User: How can a nanobody grip a site where helical leucines lie among charged side chains and polar loops? My target is a glutaredoxin-family arsenate reductase from Cytophagales.

Target sequence: MEFSNRQVTIFYKPEEKKDKNTYDLAMQLSEHILGIDVLKQKITETQLIEILNHLKRTPADLVDKSSDTYIKKYEGVDLTDDDWIKALTANPEMLFTPIVFFGKRGMLVDTPSRVLDLDPTHGFNDLKT

Starting nanobody: QVQLQESGGGLVQPGGSLRLSCAASGRSISNMAASWFRQAPGKEREFVAVALANTDKAFYADSVQGRFTVSRDDAKNTVYLQMNSLKPEDTAVYYCAIYQRSSDGPGYTYWGQGTQVTVSA

Co-folded model of the target and the binder:
């Protein structure tokens, strides 16, 4: 997966409020935004590994523990990284979203307003008093 | 290039209202996201609200949702924060922050000097 320095890429579920709000805020970072609906555009294992490498995270970090699939099938299960990768690709609704990249900088976005911090000159990253 | 001046802070009783202004000079801020942050003594600075550029959409911290309204008047180059139903927990220095995105690298944030809001009986 190739990122330009000024492109925003958002992996998201467009019908979820948090994800919609994050998309709108991310448009403030760049006019070049690429939205990937993870429920419609199946993420491959290779793409997921690239995402993990850029985030410096493990596959378990990308599990949405509030999803029905996680609760019903995987709660309390300690899988290997490879098995988590397979589980996430097979069950896209279990993927934590939104995941946003601004160039090489990436974020798992829990709070939409934090997405602007992907630019280090914004808000929390650049405050000196 | 952009200078920001906050005003409208002061002392107010719980349940009261204040309207903060952030007047910009130097150039137009109409294409820039406009935010308010606040910092109470001994605490980290926290996000309050953002008014997006080129839309009337705005987003708020959970602690102020429904009580505060951020707005912009691009003709006056000014951003406002209407604060209603104020609580002692809203006591802080409030900062205006204007984010300029860049076509060619990191953006830039302009900061005001802050205005004190004190909510006390």
């Amino acid at each position: 997966m190739e990122f330009s320095n000024r492109q925003v890429t958002i992996f998201y579920k467009p019908e979820e409020k948090k994800d919609k709000n994050t998309y709108d805020l991310a448009m403030q970072l760049s006019e070049h935004i690429l939205g990937i609906d993870v429920l419609k555009q199946k993420i491959t294992e290779t793409q997921l590994i690239e995402i993990l490498n850029h985030l410096k995270r493990t596959p378990a970090d990308l599990v949405d523990k509030s999803s029905d699939t996680y609760i019903k099938k995987y709660e309390g299960v300690d899988l290997t990284d490879d098995d988590w990768i397979k589980a996430l690709t097979a069950n896209p609704e279990m993927l934590f979203t939104p995941i946003v990249f601004f160039g090489k900088r990436g974020m798992l976005v829990d709070t939409p307003s934090r997405v602007l911090d992907l630019d280090p000159t914004h808000g929390f990253n650049d405050l000196k008093t | 290039q952009v200078q920001l001046q906050e005003s409208g802070g002061g002392l107010v009783q719980p349940g009261g209202s204040l309207r903060l202004s952030c007047a910009a000079s130097g150039r137009s801020i109409s294409n820039m996201a406009a935010s308010w942050f606040r910092q109470a003594p001994g605490k980290e600075r926290e996000f309050v609200a953002v008014a997006l550029a080129n839309t009337d959409k705005a987003f708020y911290a959970d602690s102020v949702q429904g009580r505060f309204t951020v707005s912009r008047d691009d003709a006056k180059n000014t951003v406002y924060l209407q604060m209603n139903s104020l609580k002692p927990e809203d006591t802080a220095v409030y900062y205006c922050a204007i984010y300029q995105r860049s076509s060619d690298g990191p953006g830039y944030t302009y900061w005001g000097q802050g205005t004190q809001v004190t909510v006390s009986a």

Reply: It needs to cover the greasy patches while giving any polar groups it buries a replacement for water. Every structure and binding outcome here is computed, and none is measured. Each round edits the best nanobody so far, called the template.

User: What happens with A53R, F59Y, Y99F and S103D?

Reply: The binder's Ala53 backbone hydrogen-bonds to target Gln28, Phe59 rests on target Asn21 and Leu25, Tyr99 bonds to target Asp119, and Ser103 grazes target Arg6. The variant comes out far behind in the prediction, with no reliable placement. Losing the Tyr99 hydroxyl may matter, but no edit is isolated.

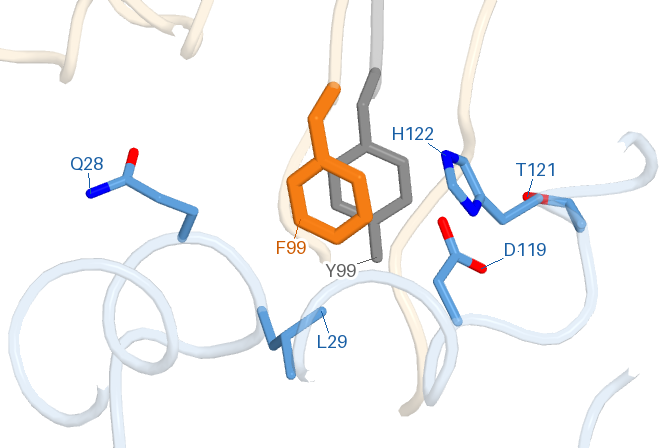
Y99F near target Leu29, Asp119 and His122, with the old side chain gray, the new one orange and target residues blue. Dashes in these pictures mark polar contacts in a single prediction; the text counts only contacts that most of the models share.

User: What about S102D with Y108R?

Reply: In CDR3, Ser102 has no lasting partner, while the Tyr108 backbone bonds to target Thr121. The calculation strongly disfavors the pair and leaves its docking uncertain. Either new charge could be responsible.

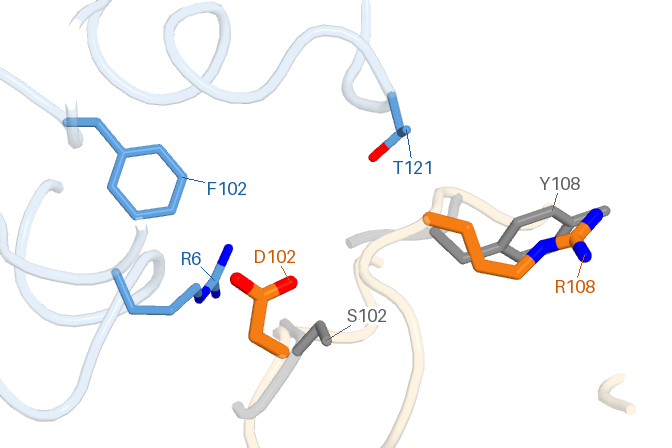
S102D and Y108R laid onto the template's pose, near target Arg6, Phe102 and Thr121.

User: And K57G?

Reply: Lys57 in CDR2 forms a salt bridge with target Asp24. Glycine falls far behind in the prediction. No dependable complex emerges, plausibly because the charge pairing is gone.

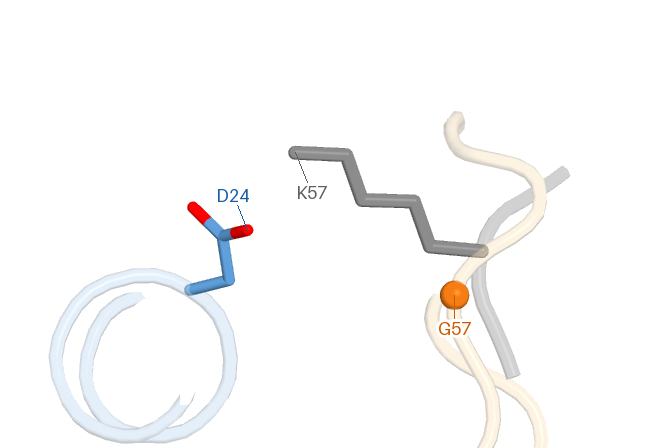
K57G beside target Asp24.

User: How does K57P fare?

Reply: This replaces the same partner of target Asp24, and it too is heavily disfavored, with no settled pose. Flexible glycine and rigid proline both lose, which suggests that the lysine side chain itself matters.

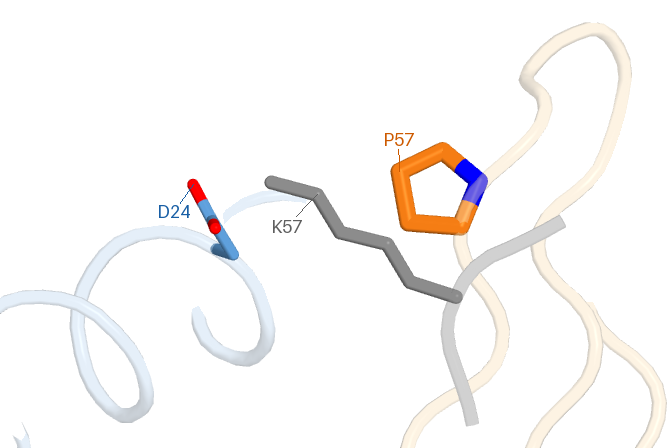
K57P beside target Asp24.

User: What do G105L and G107R do?

Reply: In CDR3, Gly105 brushes target Arg6, and the Gly107 backbone bonds to target Asp119 and Thr121. The prediction puts this variant far behind and cannot place it reliably. Larger residues may disturb a turn that glycine permits.

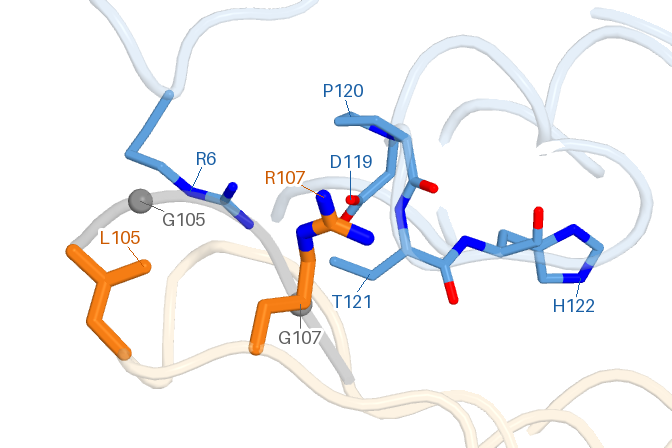
G105L and G107R laid onto the template's pose, near target Arg6, Asp119 and Thr121.

User: And P106I?

Reply: Pro106 in CDR3 only skims target Asp119 and Thr121. Isoleucine is disfavored by the calculation, and its pose is uncertain. Such light contacts explain little, though proline may help shape the loop.

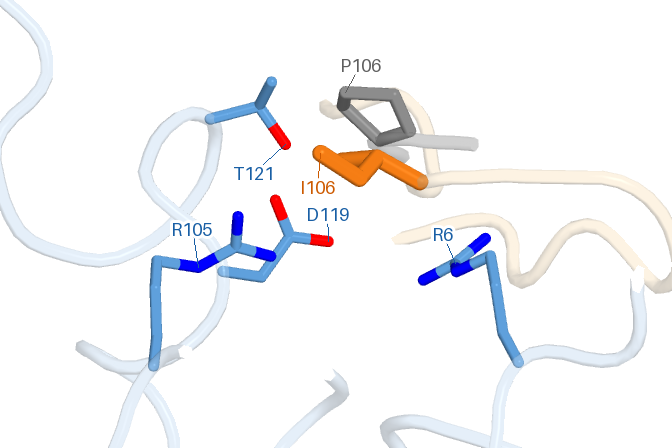
P106I near target Arg6, Asp119 and Thr121.

User: What about L52M with T109Q?

Reply: Leu52 in CDR2 lies against target Asp24, Leu25 and Gln28, while Thr109 in CDR3 bonds to the backbone of target Thr121. The pair comes out behind in the prediction, without a trustworthy pose. Longer, more flexible side chains may fit less neatly at either position.

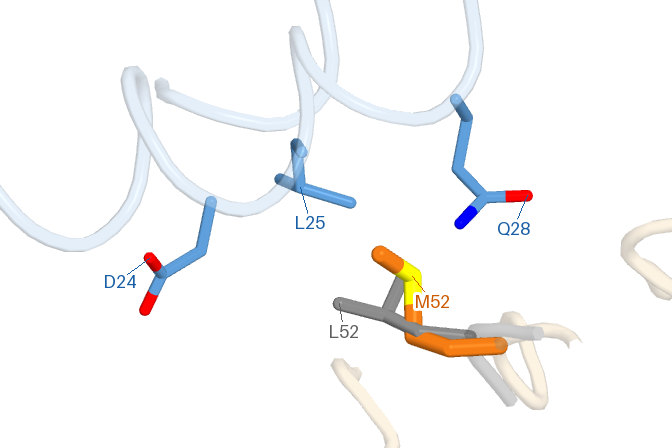
L52M against target Asp24, Leu25 and Gln28.

User: How does S102W do?

Reply: The binder's Ser102 has no consistent contact to lose. Tryptophan is strongly disfavored by the calculation, which finds no convincing arrangement. Its large ring may not fit this part of CDR3.

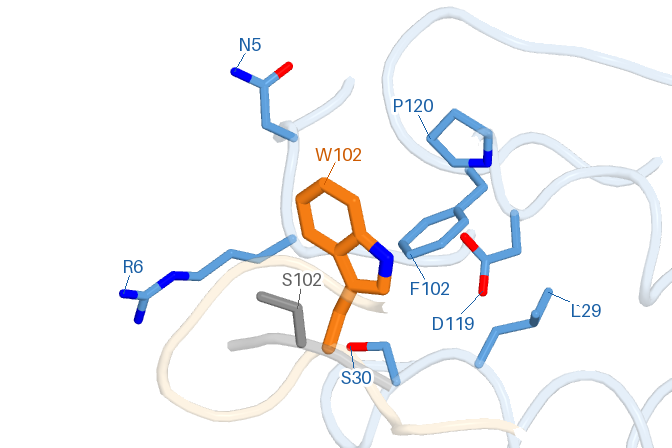
S102W near target Arg6, Leu29, Ser30 and Phe102.

User: What about S30R, Y99R, G105I and Y108R?

Reply: The binder's Ser30, in CDR1, has no regular partner. Tyr99 meets target Leu29, Asp119 and His122, Gly105 grazes target Arg6, and Tyr108 bonds through its backbone to target Thr121. This set comes out ahead in the prediction and becomes the template.

The pose shifts. Binder Arg99 forms a salt bridge with target Asp119 and bonds to the backbone of target Leu29, which also pairs with the binder's Ser102 backbone. Binder Arg30 remains free, and Ile105 and Arg108 make only glancing contact. Some contacts of framework Phe37 and Phe47 disappear, as does Gly107's bond to target Asp119. Arg99 is a plausible contributor, offering both charge and hydrogen-bond donors, but its effect is not isolated.

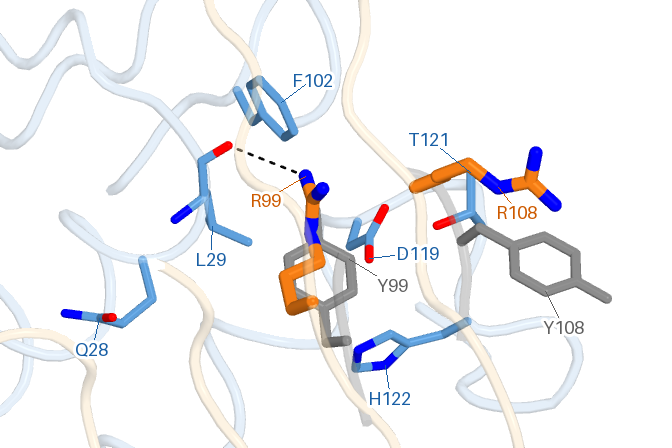
Y99R and Y108R near target Leu29, Asp119 and Thr121.

User: What happens with S102T and P106D?

Reply: Binder Ser102 now pairs backbones with target Leu29 and Glu31, while Pro106 lightly touches target Arg6. The calculation favors these edits, and both carry forward. Thr102 keeps the pairing and leans on target Arg6, which gains a salt bridge with Asp106 but loses its bond to the binder's Ser103 backbone. Threonine's preference for extended backbones, the new charge pair, or both may help.

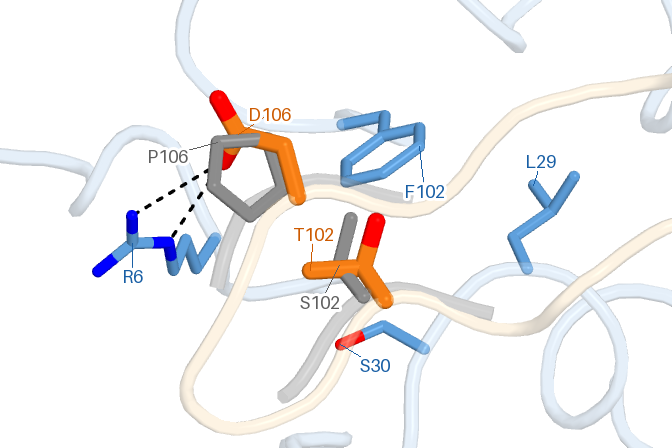
S102T and P106D near target Arg6, Leu29 and Ser30.

User: And S35R, R99Y, S103L and I105S?

Reply: Binder Ser35 and Ile105 graze target Leu116 and Arg6, respectively. Arg99 pairs with target Asp119, and Ser103 contacts target Glu31 and His32. The variant lands far behind in the prediction, with its placement unresolved. Losing the Arg99 salt bridge is one possible cause, and crowding by Arg35 is another.

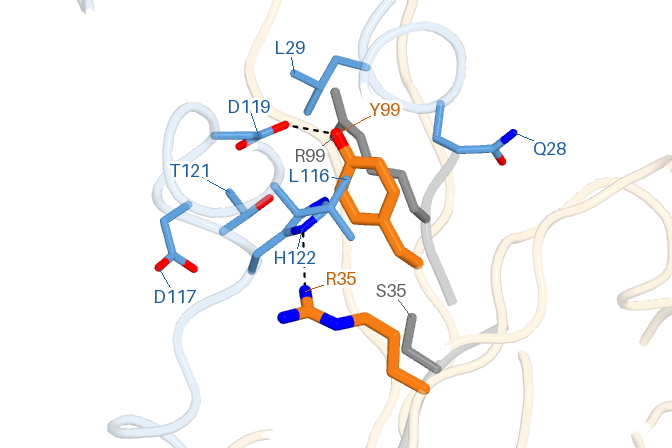
R99Y and S35R near target Leu29, Leu116 and Asp119.

User: What does D104Y do?

Reply: Asp104 in CDR3 bonds through its backbone to target Arg6. Tyrosine is heavily disfavored by the calculation. That bond survives and binder Thr102 gains contact with target Phe102, but Phe47 loses target Leu116 and Ser103 loses its bond to target His32. These changes hardly explain so large a drop, although negative charge near target Arg6 may be useful.

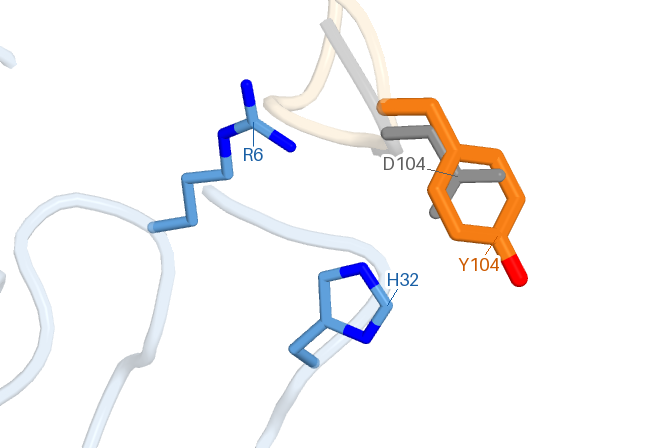
D104Y near target Arg6 and His32.

User: How about V50K, R101I, S103L and R108A?

Reply: Binder Arg101 stretches along target Gln28 through Glu31, with Ser103 at target Glu31 and His32. Val50 skims target Leu25, and Arg108 skims target Asp119 and Thr121. The prediction places the set far behind, with no clear docking. Shortening Arg101 or putting a charge beside target Leu25 could each be costly.

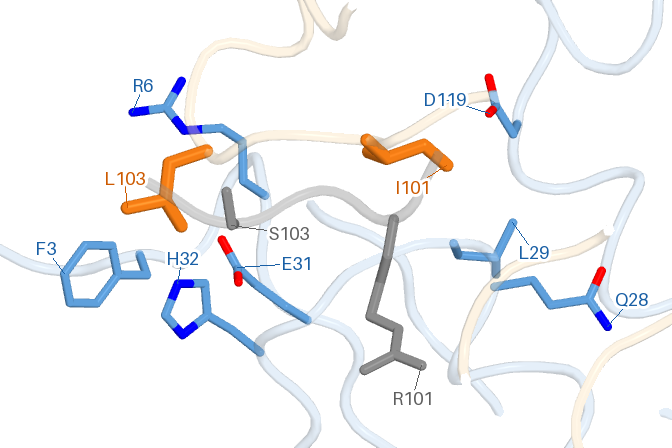
R101I and S103L near target Gln28, Leu29, Glu31 and His32.

User: And R30S, S103T, D104Y and I105G?

Reply: Binder Arg30 has no stable contact, Ser103 meets target Glu31 and His32, Asp104 bonds to target Arg6, and Ile105 brushes that arginine. The calculation strongly disfavors the combination and gives no reliable pose. D104Y already loses alone, so it may suffice to explain this.

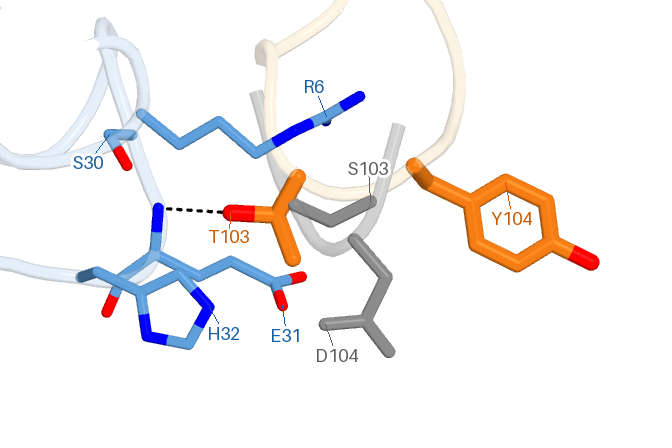
S103T and D104Y near target Arg6, Glu31 and His32.

User: What about A33L?

Reply: Ala33 in CDR1 sits against target Gln28. Leucine comes out far ahead in the prediction and joins the template. It keeps that contact and reaches target Leu25, which binder Leu52 now touches too, probably filling out a hydrophobic patch. Binder Lys57 gains a bond to target Asn21, though it nears the like-charged target Lys20. Binder Thr102 and Thr109 give up some hydrogen bonds.

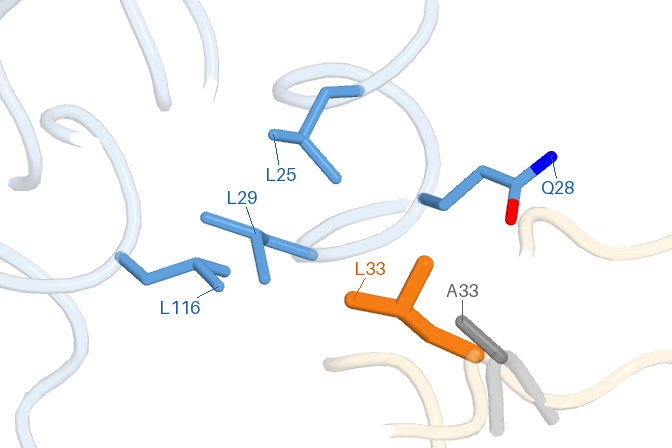
A33L near target Leu25, Gln28, Leu29 and Leu116.

User: What do L33F, R101E, S103Q and G107A do?

Reply: Binder Leu33 covers target Leu25 and Gln28, while Arg101 bonds to the backbone of target Met27 and lies against target Glu31. Ser103 meets target Glu31 and His32, and Gly107 grazes target Thr121. This variant is strongly disfavored by the calculation and cannot be placed with confidence. Glu101 may repel target Glu31, or Phe33 may be too bulky, but the round cannot separate these effects.

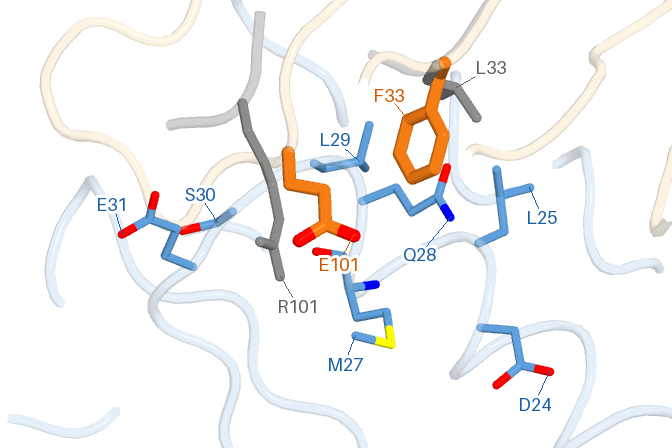
R101E and L33F laid onto the template's pose, near target Leu25, Met27, Gln28 and Glu31.

User: Which design is best overall, and what does this target want?

Reply: The best carries S30R, A33L, Y99R, S102T, G105I, P106D and Y108R, and comes out far ahead of the start in the prediction, with a confidently modelled interface.

Its sequence: QVQLQESGGGLVQPGGSLRLSCAASGRSIRNMLASWFRQAPGKEREFVAVALANTDKAFYADSVQGRFTVSRDDAKNTVYLQMNSLKPEDTAVYYCAIRQRTSDIDGRTYWGQGTQVTVSA

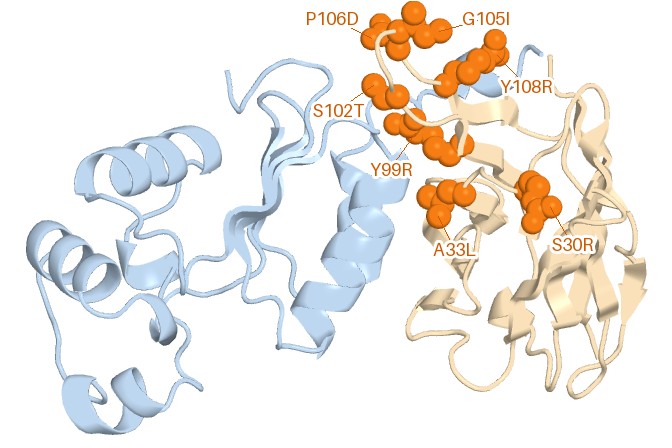
The whole final complex, with the target pale blue, the binder pale orange and side chains that differ from the start as orange spheres.

The predictions favor hydrophobic cover around target Leu25 from binder Leu33, Leu52 and Phe59, with Lys57 alongside to pair with target Asp24. A33L is the only gain traced to a single edit. Framework aromatics extend the interface, with Phe47 on target Ser113 and Leu116, and Phe37 and Trp111 on target His122.

In CDR3, they favor Arg99 facing target Asp119 and Arg101 reaching the backbone of target Met27. Small polar residues at 102 and 103 run along target Leu29 through His32, and aspartates at 104 and 106 lie near target Arg6.

Single edits argue against glycine or proline at binder position 57, tryptophan at 102, tyrosine at 104 and isoleucine at 106. Combined edits suggest, less firmly, keeping Arg99 and Arg101 and avoiding larger residues at 103 and 107.